The target is an N-acetyltransferase from Bacillales.

Target sequence: MTDIVREATIQDLEQVWQLLKTRGATDSKELAEERILKVIASDDHYLLIAEYEDTIAGYAWAQNYGPHLRSGQMLFRFHDLFVYEQYRHKGIAASLLNSIIHWAKQSGASWLQWNANPTSSSFYYKLGYKSSPEEEEGFPFFELDFTADNK

Starting minibinder sequence: SLSPALDQRIWIAAQDAPDDKEITDLLAQLAHLVETRGLGEEHPKTKAVVKELKKAMNRWDGERSSNV

Co-folded model of the target and the binder:
């Protein structure tokens, strides 16, 4: 058994839509598919799918917001992590997260930032990530700071 | 003025959550304090609004972030 994490392609369009729909897409399939295609085509987005035993099991999405005009620092947001309920607890979410972190670091990120919610925060804590002390409410804020590696 | 990391985070929230009333109201309050009244990041009124804005951004983003 192996899970496979890879970038989505245009051939994955229907399956990515099903992931978004199941997660809770809020507008029409037609509009959502237009956005998916733009994200797939963009070098500033990273849209990953995970396969488990030849079936699409989940996805992750992160974005490079480019350099801050005044500082040149590169802020990356990790937006989405979703695994179909039947494929949870198999290490798939961790594989997707590790690929997002690798992509951000290799792409020159200054920071990779994300939030969790009441049901997902334990996943990140169990992996050894620590949230900001100032934001201990139900939606903890996480940040990987790559700037210290430069000085 | 605001630190680069906070400034960039606020800019991203404005792009990502343009229809969230709590976030947009707080951004308007912050703009008034900083731009109209000239109160910097260290002023108590500015700090209070930034604190509430961080909470709102964390809620907005966290609600949409992970199902695992």
């Amino acid at each position: 058994m192996t899970d496979i994490v890879r970038e989505a392609t245009i051939q994955d369009l229907e399956q990515v839509w099903q992931l978004l729909k199941t997660r809770g897409a809020t507008d029409s399939k037609e509009l959502a598919e237009e956005r998916i295609l733009k994200v797939i085509a963009s070098d500033d987005h990273y849209l990953l799918i995970a396969e488990y035993e030849d079936t699409i099991a989940g996805y992750a999405w992160a974005q490079n917001y480019g350099p801050h005009l005044r500082s040149g620092q590169m802020l990356f947001r990790f937006h989405d992590l979703f695994v179909y309920e039947q494929y949870r607890h198999k290490g798939i979410a961790a594989s997707l997260l590790n690929s997002i972190i690798h992509w951000a670091k290799q792409s020159g990120a200054s920071w990779l930032q994300w939030n969790a919610n009441p049901t997902s925060s334990s996943f990140y804590y169990k992996l050894g990530y620590k949230s900001s002390p100032e934001e201990e409410e139900g939606f903890p804020f996480f940040e990987l700071d790559f700037t210290a590696d430069n000085k | 003025s605001l630190s680069p990391a906070l400034d960039q985070r606020i800019w991203i929230a404005a792009q990502d959550a343009p229809d969230d009333k709590e976030i947009t109201d707080l951004l308007a309050q912050l703009a008034h304090l900083v731009e109209t009244r000239g109160l910097g990041e260290e002023h108590p009124k500015t700090k209070a609004v930034v604190k509430e804005l961080k909470k709102a951004m964390n809620r907005w983003d966290g609600e949409r972030s992970s199902n695992v």

All structures and outcomes described here are computed predictions, plausible but not confirmed by experiment.

## Mutant 1: N67W

N67, in the binder's C-terminal tail, rests against target F82 and forms backbone hydrogen bonds with target L81 and V83. Tryptophan here is predicted to weaken binding, so the starting design remains the reference, the design on which the next mutant is built and judged. The mutant has no reliable placement on the target. The bulky ring may keep the two backbones from pairing.

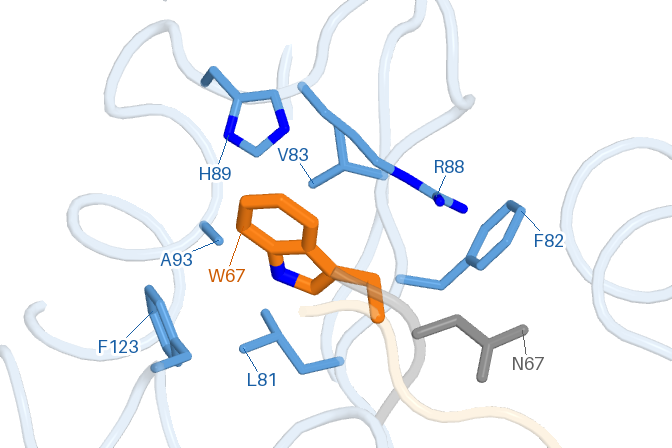
N67W near target L81, F82 and V83, with the old side chain gray, the new one orange and target residues blue. Each close-up shows one of several predicted models, with close polar atoms joined by dashes; the description keeps to bonds found in a majority of the models.

## Mutant 2: D7A and R64K

D7 in binder helix 1 hydrogen-bonds to target H68 and forms a salt bridge with target R70. R64 in helix 3 bonds through its backbone to target R23. The pair is predicted to be damaging and is dropped. Its binding mode is uncertain. Alanine cannot make the aspartate's polar contacts, but either mutation could be responsible.

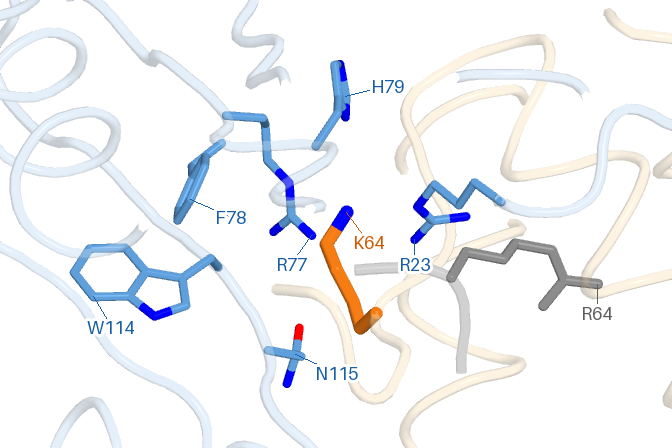
R64K with target R23, R77 and H79.

## Mutant 3: D7G

Here D7, the partner of target H68 and R70, changes alone. The mutant comes out behind the reference in the prediction, with no well-defined complex. Glycine removes the carboxylate and tends to loosen helices, and both effects may contribute.

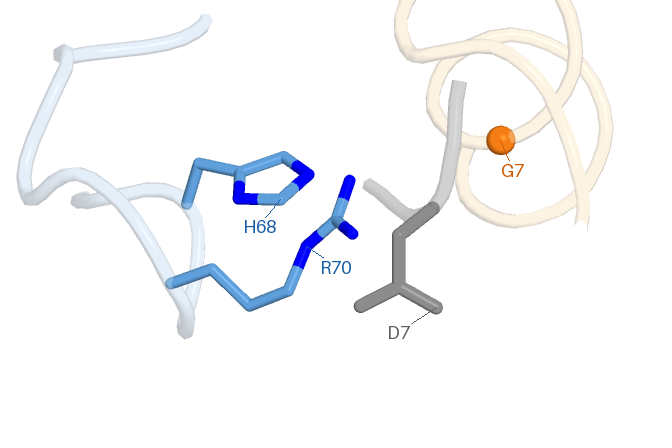
D7G beside target H68 and R70.

## Mutant 4: P4S and S66Y

P4 in helix 1 only grazes target H68, S71 and Q73. In the tail, S66 hydrogen-bonds to target Y124 and, through its backbone, to target N117. Together the mutations are expected to reduce affinity, and neither is kept. The new contacts are unresolved. Tyrosine may be too large for the serine's site, although losing the proline could also matter.

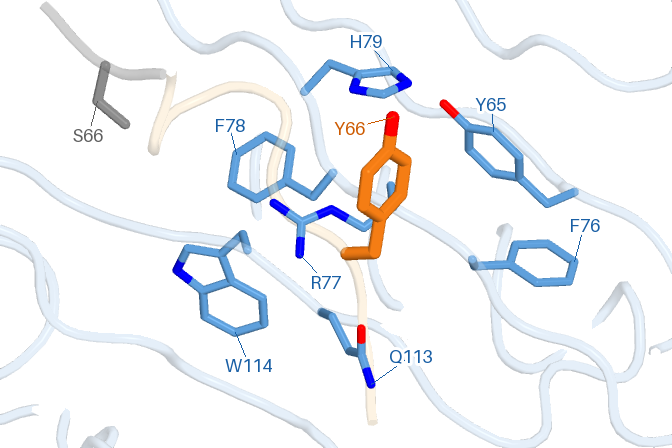
S66Y overlaid on the reference pose, with target R77, H79 and W114.

## Mutant 5: W11R and N58H

W11 in helix 1 has no lasting contact with the target, while N58 in helix 3 hydrogen-bonds to target N115 and E135. This combination is predicted to weaken binding, and the reference stands. No dependable complex emerges. Histidine may fit the asparagine's partners poorly, or the tryptophan may support the binder's own fold.

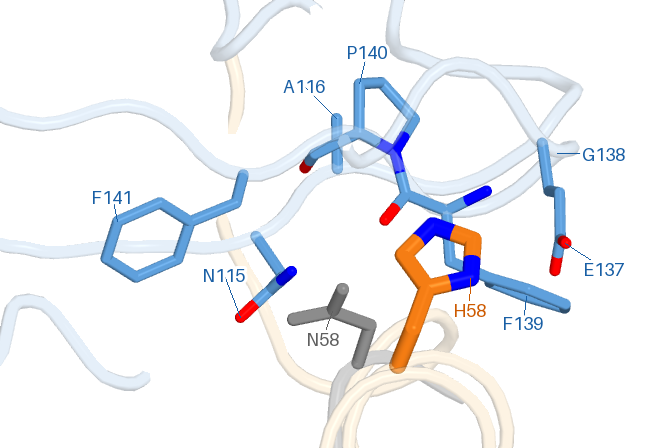
N58H overlaid on the reference pose, with target N115, F139 and F141.

## Mutant 6: A5K

A5 in helix 1 lies against target W111. Lysine is predicted to be advantageous, and this mutant becomes the reference. K5 keeps the W111 contact and adds a salt bridge to target E143, although binder K54 loses its bridge to target E134. Lysine probably suits the site because its hydrocarbon stem can cover the ring while its charged tip reaches the acid.

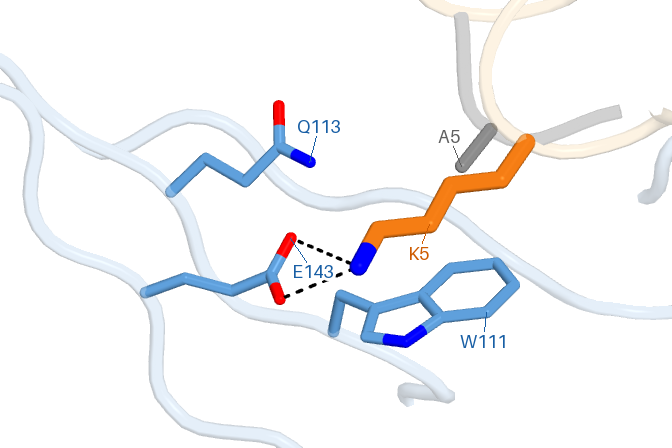
A5K with target W111, Q113 and E143.

## Mutant 7: D61T and V68I

D61 in helix 3 forms a salt bridge with target R77 and touches target N115. The terminal V68 sits among target L81, A93 and F123. The pair is expected to enhance affinity, and both mutations enter the reference. T61 keeps the N115 contact without the salt bridge, while I68 also reaches target F82 and S120. Fuller packing may help, but neither mutation is tested alone.

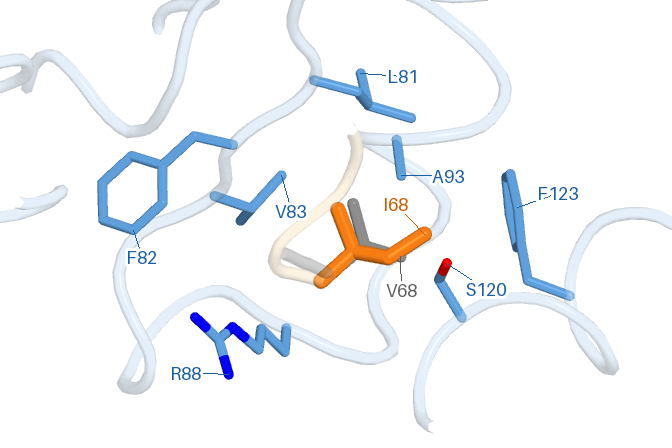
V68I among target L81, F82, A93, S120 and F123.

## Mutant 8: R64K

R64, whose backbone bonds to target R23, now changes alone. Lysine is predicted to be damaging, so arginine stays. The backbone bond survives, but hydrogen bonds elsewhere disappear, from binder L2, Q8 and N67 to target R70, G66 and R88, respectively. The local contact does not explain the result.

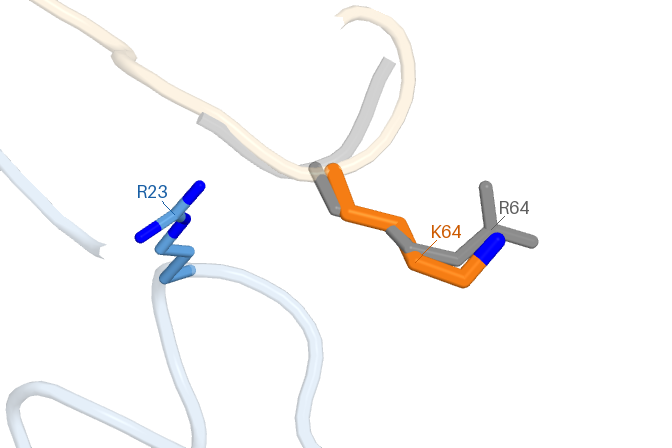
R64K beside target R23.

## Mutant 9: Q8K and N67D

Q8 in helix 1 hydrogen-bonds to the target backbone at G66 and Q73 and leans on target H68 and L75. In this reference, N67 bonds to target R88 as well as the L81 and V83 backbone. The prediction puts the mutant behind, and it is set aside. D67 keeps the backbone pairing and forms a salt bridge with R88. K8 touches target H68, L75 and W111 but loses the glutamine's hydrogen bonds, a cost that may outweigh the new charge pair.

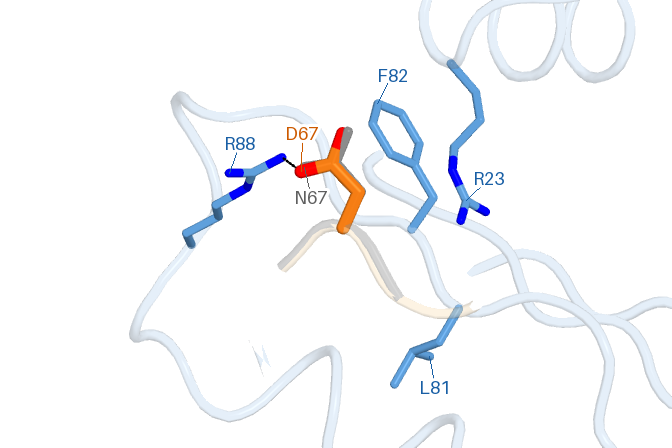
N67D with target R23, L81, F82 and R88.

## Mutant 10: I12F and E63D

I12 in helix 1 nestles against target Y65, L75 and R77, and E63 in helix 3 lies on target F139. These mutations are predicted to weaken binding greatly and are not kept. The binder has no settled position. Phenylalanine may crowd the isoleucine's site, the shorter aspartate may fall short of F139, or both.

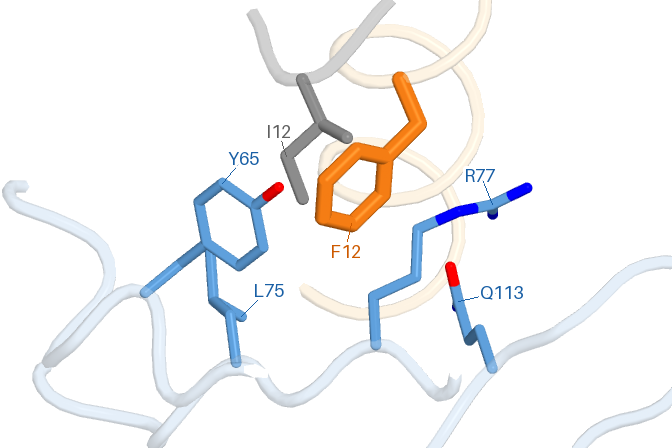
I12F with target Y65, L75 and R77.

## Mutant 11: R9K and R59E

R9 in helix 1 touches target F141. R59 in helix 3 contacts target F139 and forms a salt bridge with target E136. The double mutation is expected to reduce affinity sharply, leaving the reference unchanged. No trustworthy contacts can be assigned. Placing an acid near E136 plausibly causes repulsion, though R9K may share the blame.

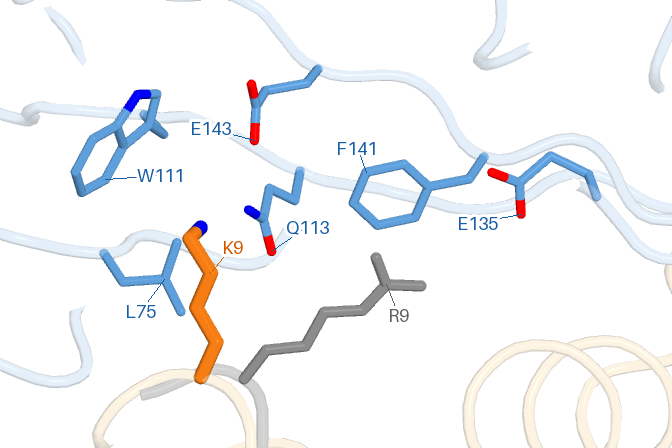
R9K overlaid on the reference pose, with target E135, F141 and E143.

## Mutant 12: Q8F

Q8, with its bonds to the target backbone at G66 and Q73, gives way to an aromatic residue. The mutation is predicted to be tolerated, with about the same outcome as the reference, which keeps glutamine. F8 lies against target Y65, G66, H68 and L75. Broader packing may compensate for the missing hydrogen bonds.

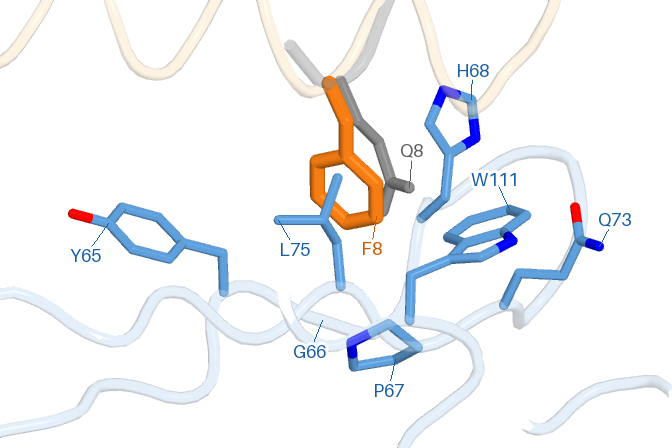
Q8F with target Y65, G66, H68 and L75.

## Mutant 13: N58L

N58 hydrogen-bonds to target N115 in the reference. Leucine is predicted to be severely damaging and is discarded. The complex cannot be modelled with confidence. Leucine is close to asparagine in size but nonpolar, which suggests that the amide's hydrogen bonding matters here.

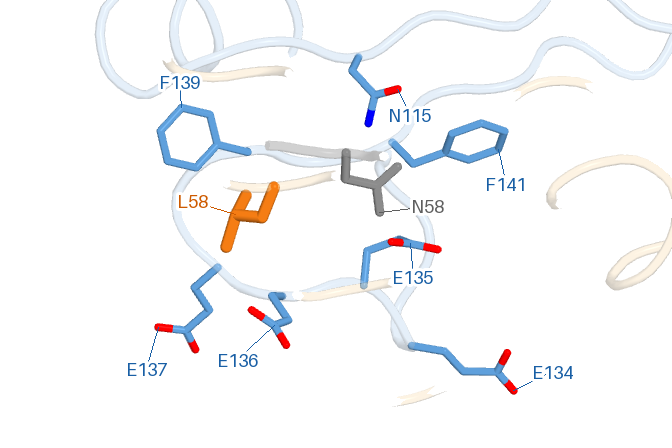
N58L with target N115, E135 and F139.

## Mutant 14: L27R and I68V

L27 in helix 2 makes no persistent target contact, while I68 touches target L81, F82, A93, S120 and F123. This mutant comes out ahead in the prediction and becomes the reference. R27 also lacks a steady partner, and V68 gives up F82 and S120. Elsewhere, binder R9 gains a salt bridge to target E135 as binder R59 loses its bridge to target E136. Contacts at the mutated sites do not explain the gain, but isoleucine's extra packing appears dispensable.

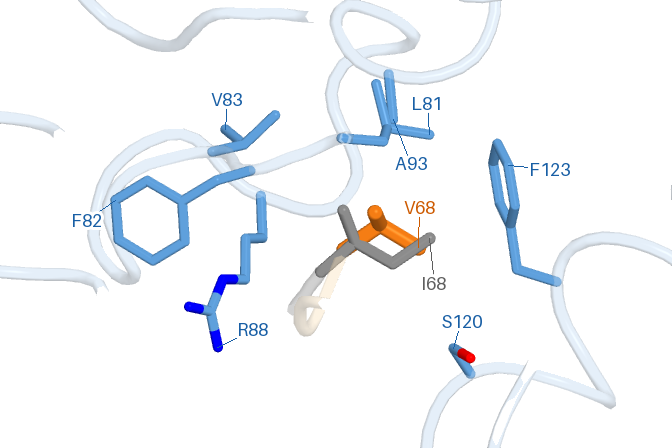
I68V among target L81, A93 and F123.

## Mutant 15: Q8K and T61H

Q8 now bonds to the backbone of target G66 and touches target H68 and L75, while T61 contacts target N115. The pair is predicted to strengthen binding, and both mutations are carried forward. K8 keeps that packing, adds target Y65, and hydrogen-bonds to the target backbone at Y65 and P67. H61 spans target R77 and N115. Either could supply the gain. K8 makes no such bonds in mutant 9, so its value may depend on the surrounding sequence.

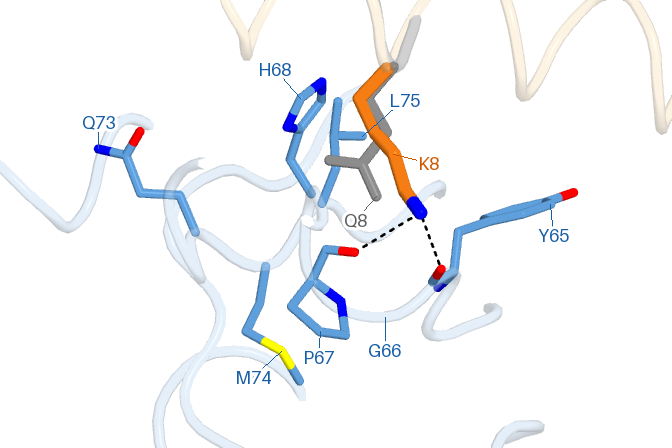
Q8K with target Y65, P67, H68 and L75.

## Mutant 16: I12M and H61R

I12 contacts target Y65, L75 and R77, and H61 contacts target R77 and N115. Affinity is expected to stay about level, so the reference is retained. Both new side chains keep these partners. Flexible methionine may adapt to the site more easily than phenylalanine. R61 brings a positive charge near target R77, perhaps offset by a new salt bridge from binder K54 to target E135.

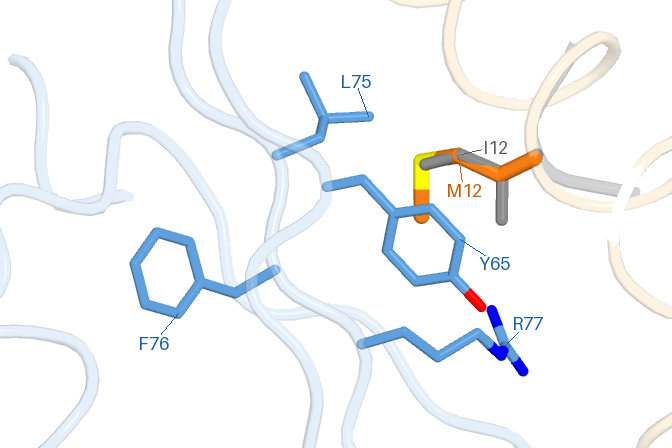
I12M with target Y65, L75 and R77.

## Mutant 17: K54I and R59P

In helix 3, K54 rests on target E135 and R59 on target F139. The mutant comes out far behind in the prediction and is rejected. It has no clear binding mode. Proline probably disrupts the helix, and both mutations remove positive charge near an acidic stretch of the target.

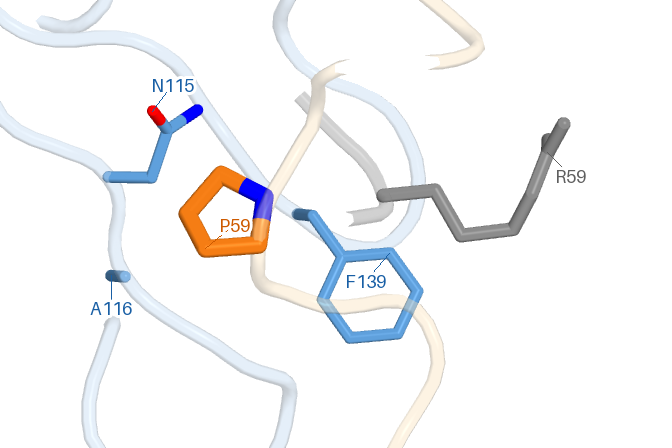
R59P overlaid on the reference pose, with target N115, A116 and F139.

## What the predictions favor

The best design is mutant 15, which comes out far ahead of the start in the prediction and differs from it by A5K, Q8K, L27R and D61H.

Final sequence: SLSPKLDKRIWIAAQDAPDDKEITDLRAQLAHLVETRGLGEEHPKTKAVVKELKKAMNRWHGERSSNV

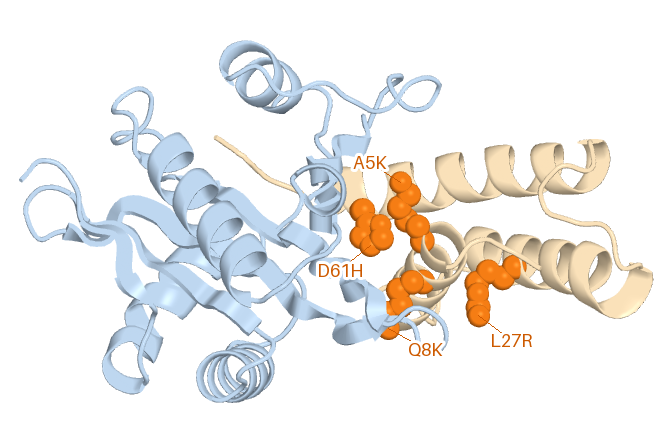
The final complex, with the target pale blue, the binder pale orange and side chains that differ from the start as orange spheres.

Binder helix 1, helix 3 and the tail carry the modelled interface. In helix 1, the predictions favor lysine at position 5 for target W111 and E143, and aspartate at 7 for target H68 and R70. Position 8 accepts varied side chains that cover target H68 and L75, with lysine in the best design. Position 12 suits isoleucine or methionine against target Y65, L75 and R77.

In helix 3, they favor asparagine at 58 to hydrogen-bond with target N115, and arginine over lysine at 64. Position 61 packs against target N115 and need not be acidic. The best design also keeps binder R9, K54, R59 and E63 along the target stretch from E135 to F141, although these are tested only in double mutants. In the tail, it keeps a small serine at 66, asparagine at 67 paired with the target backbone, and valine at 68 among target L81, A93 and F123.

Single mutations argue against glycine at 7, leucine at 58 and tryptophan at 67. With less certainty, the double mutants caution against aromatic bulk at 12 or 66 and an acid or proline at 59.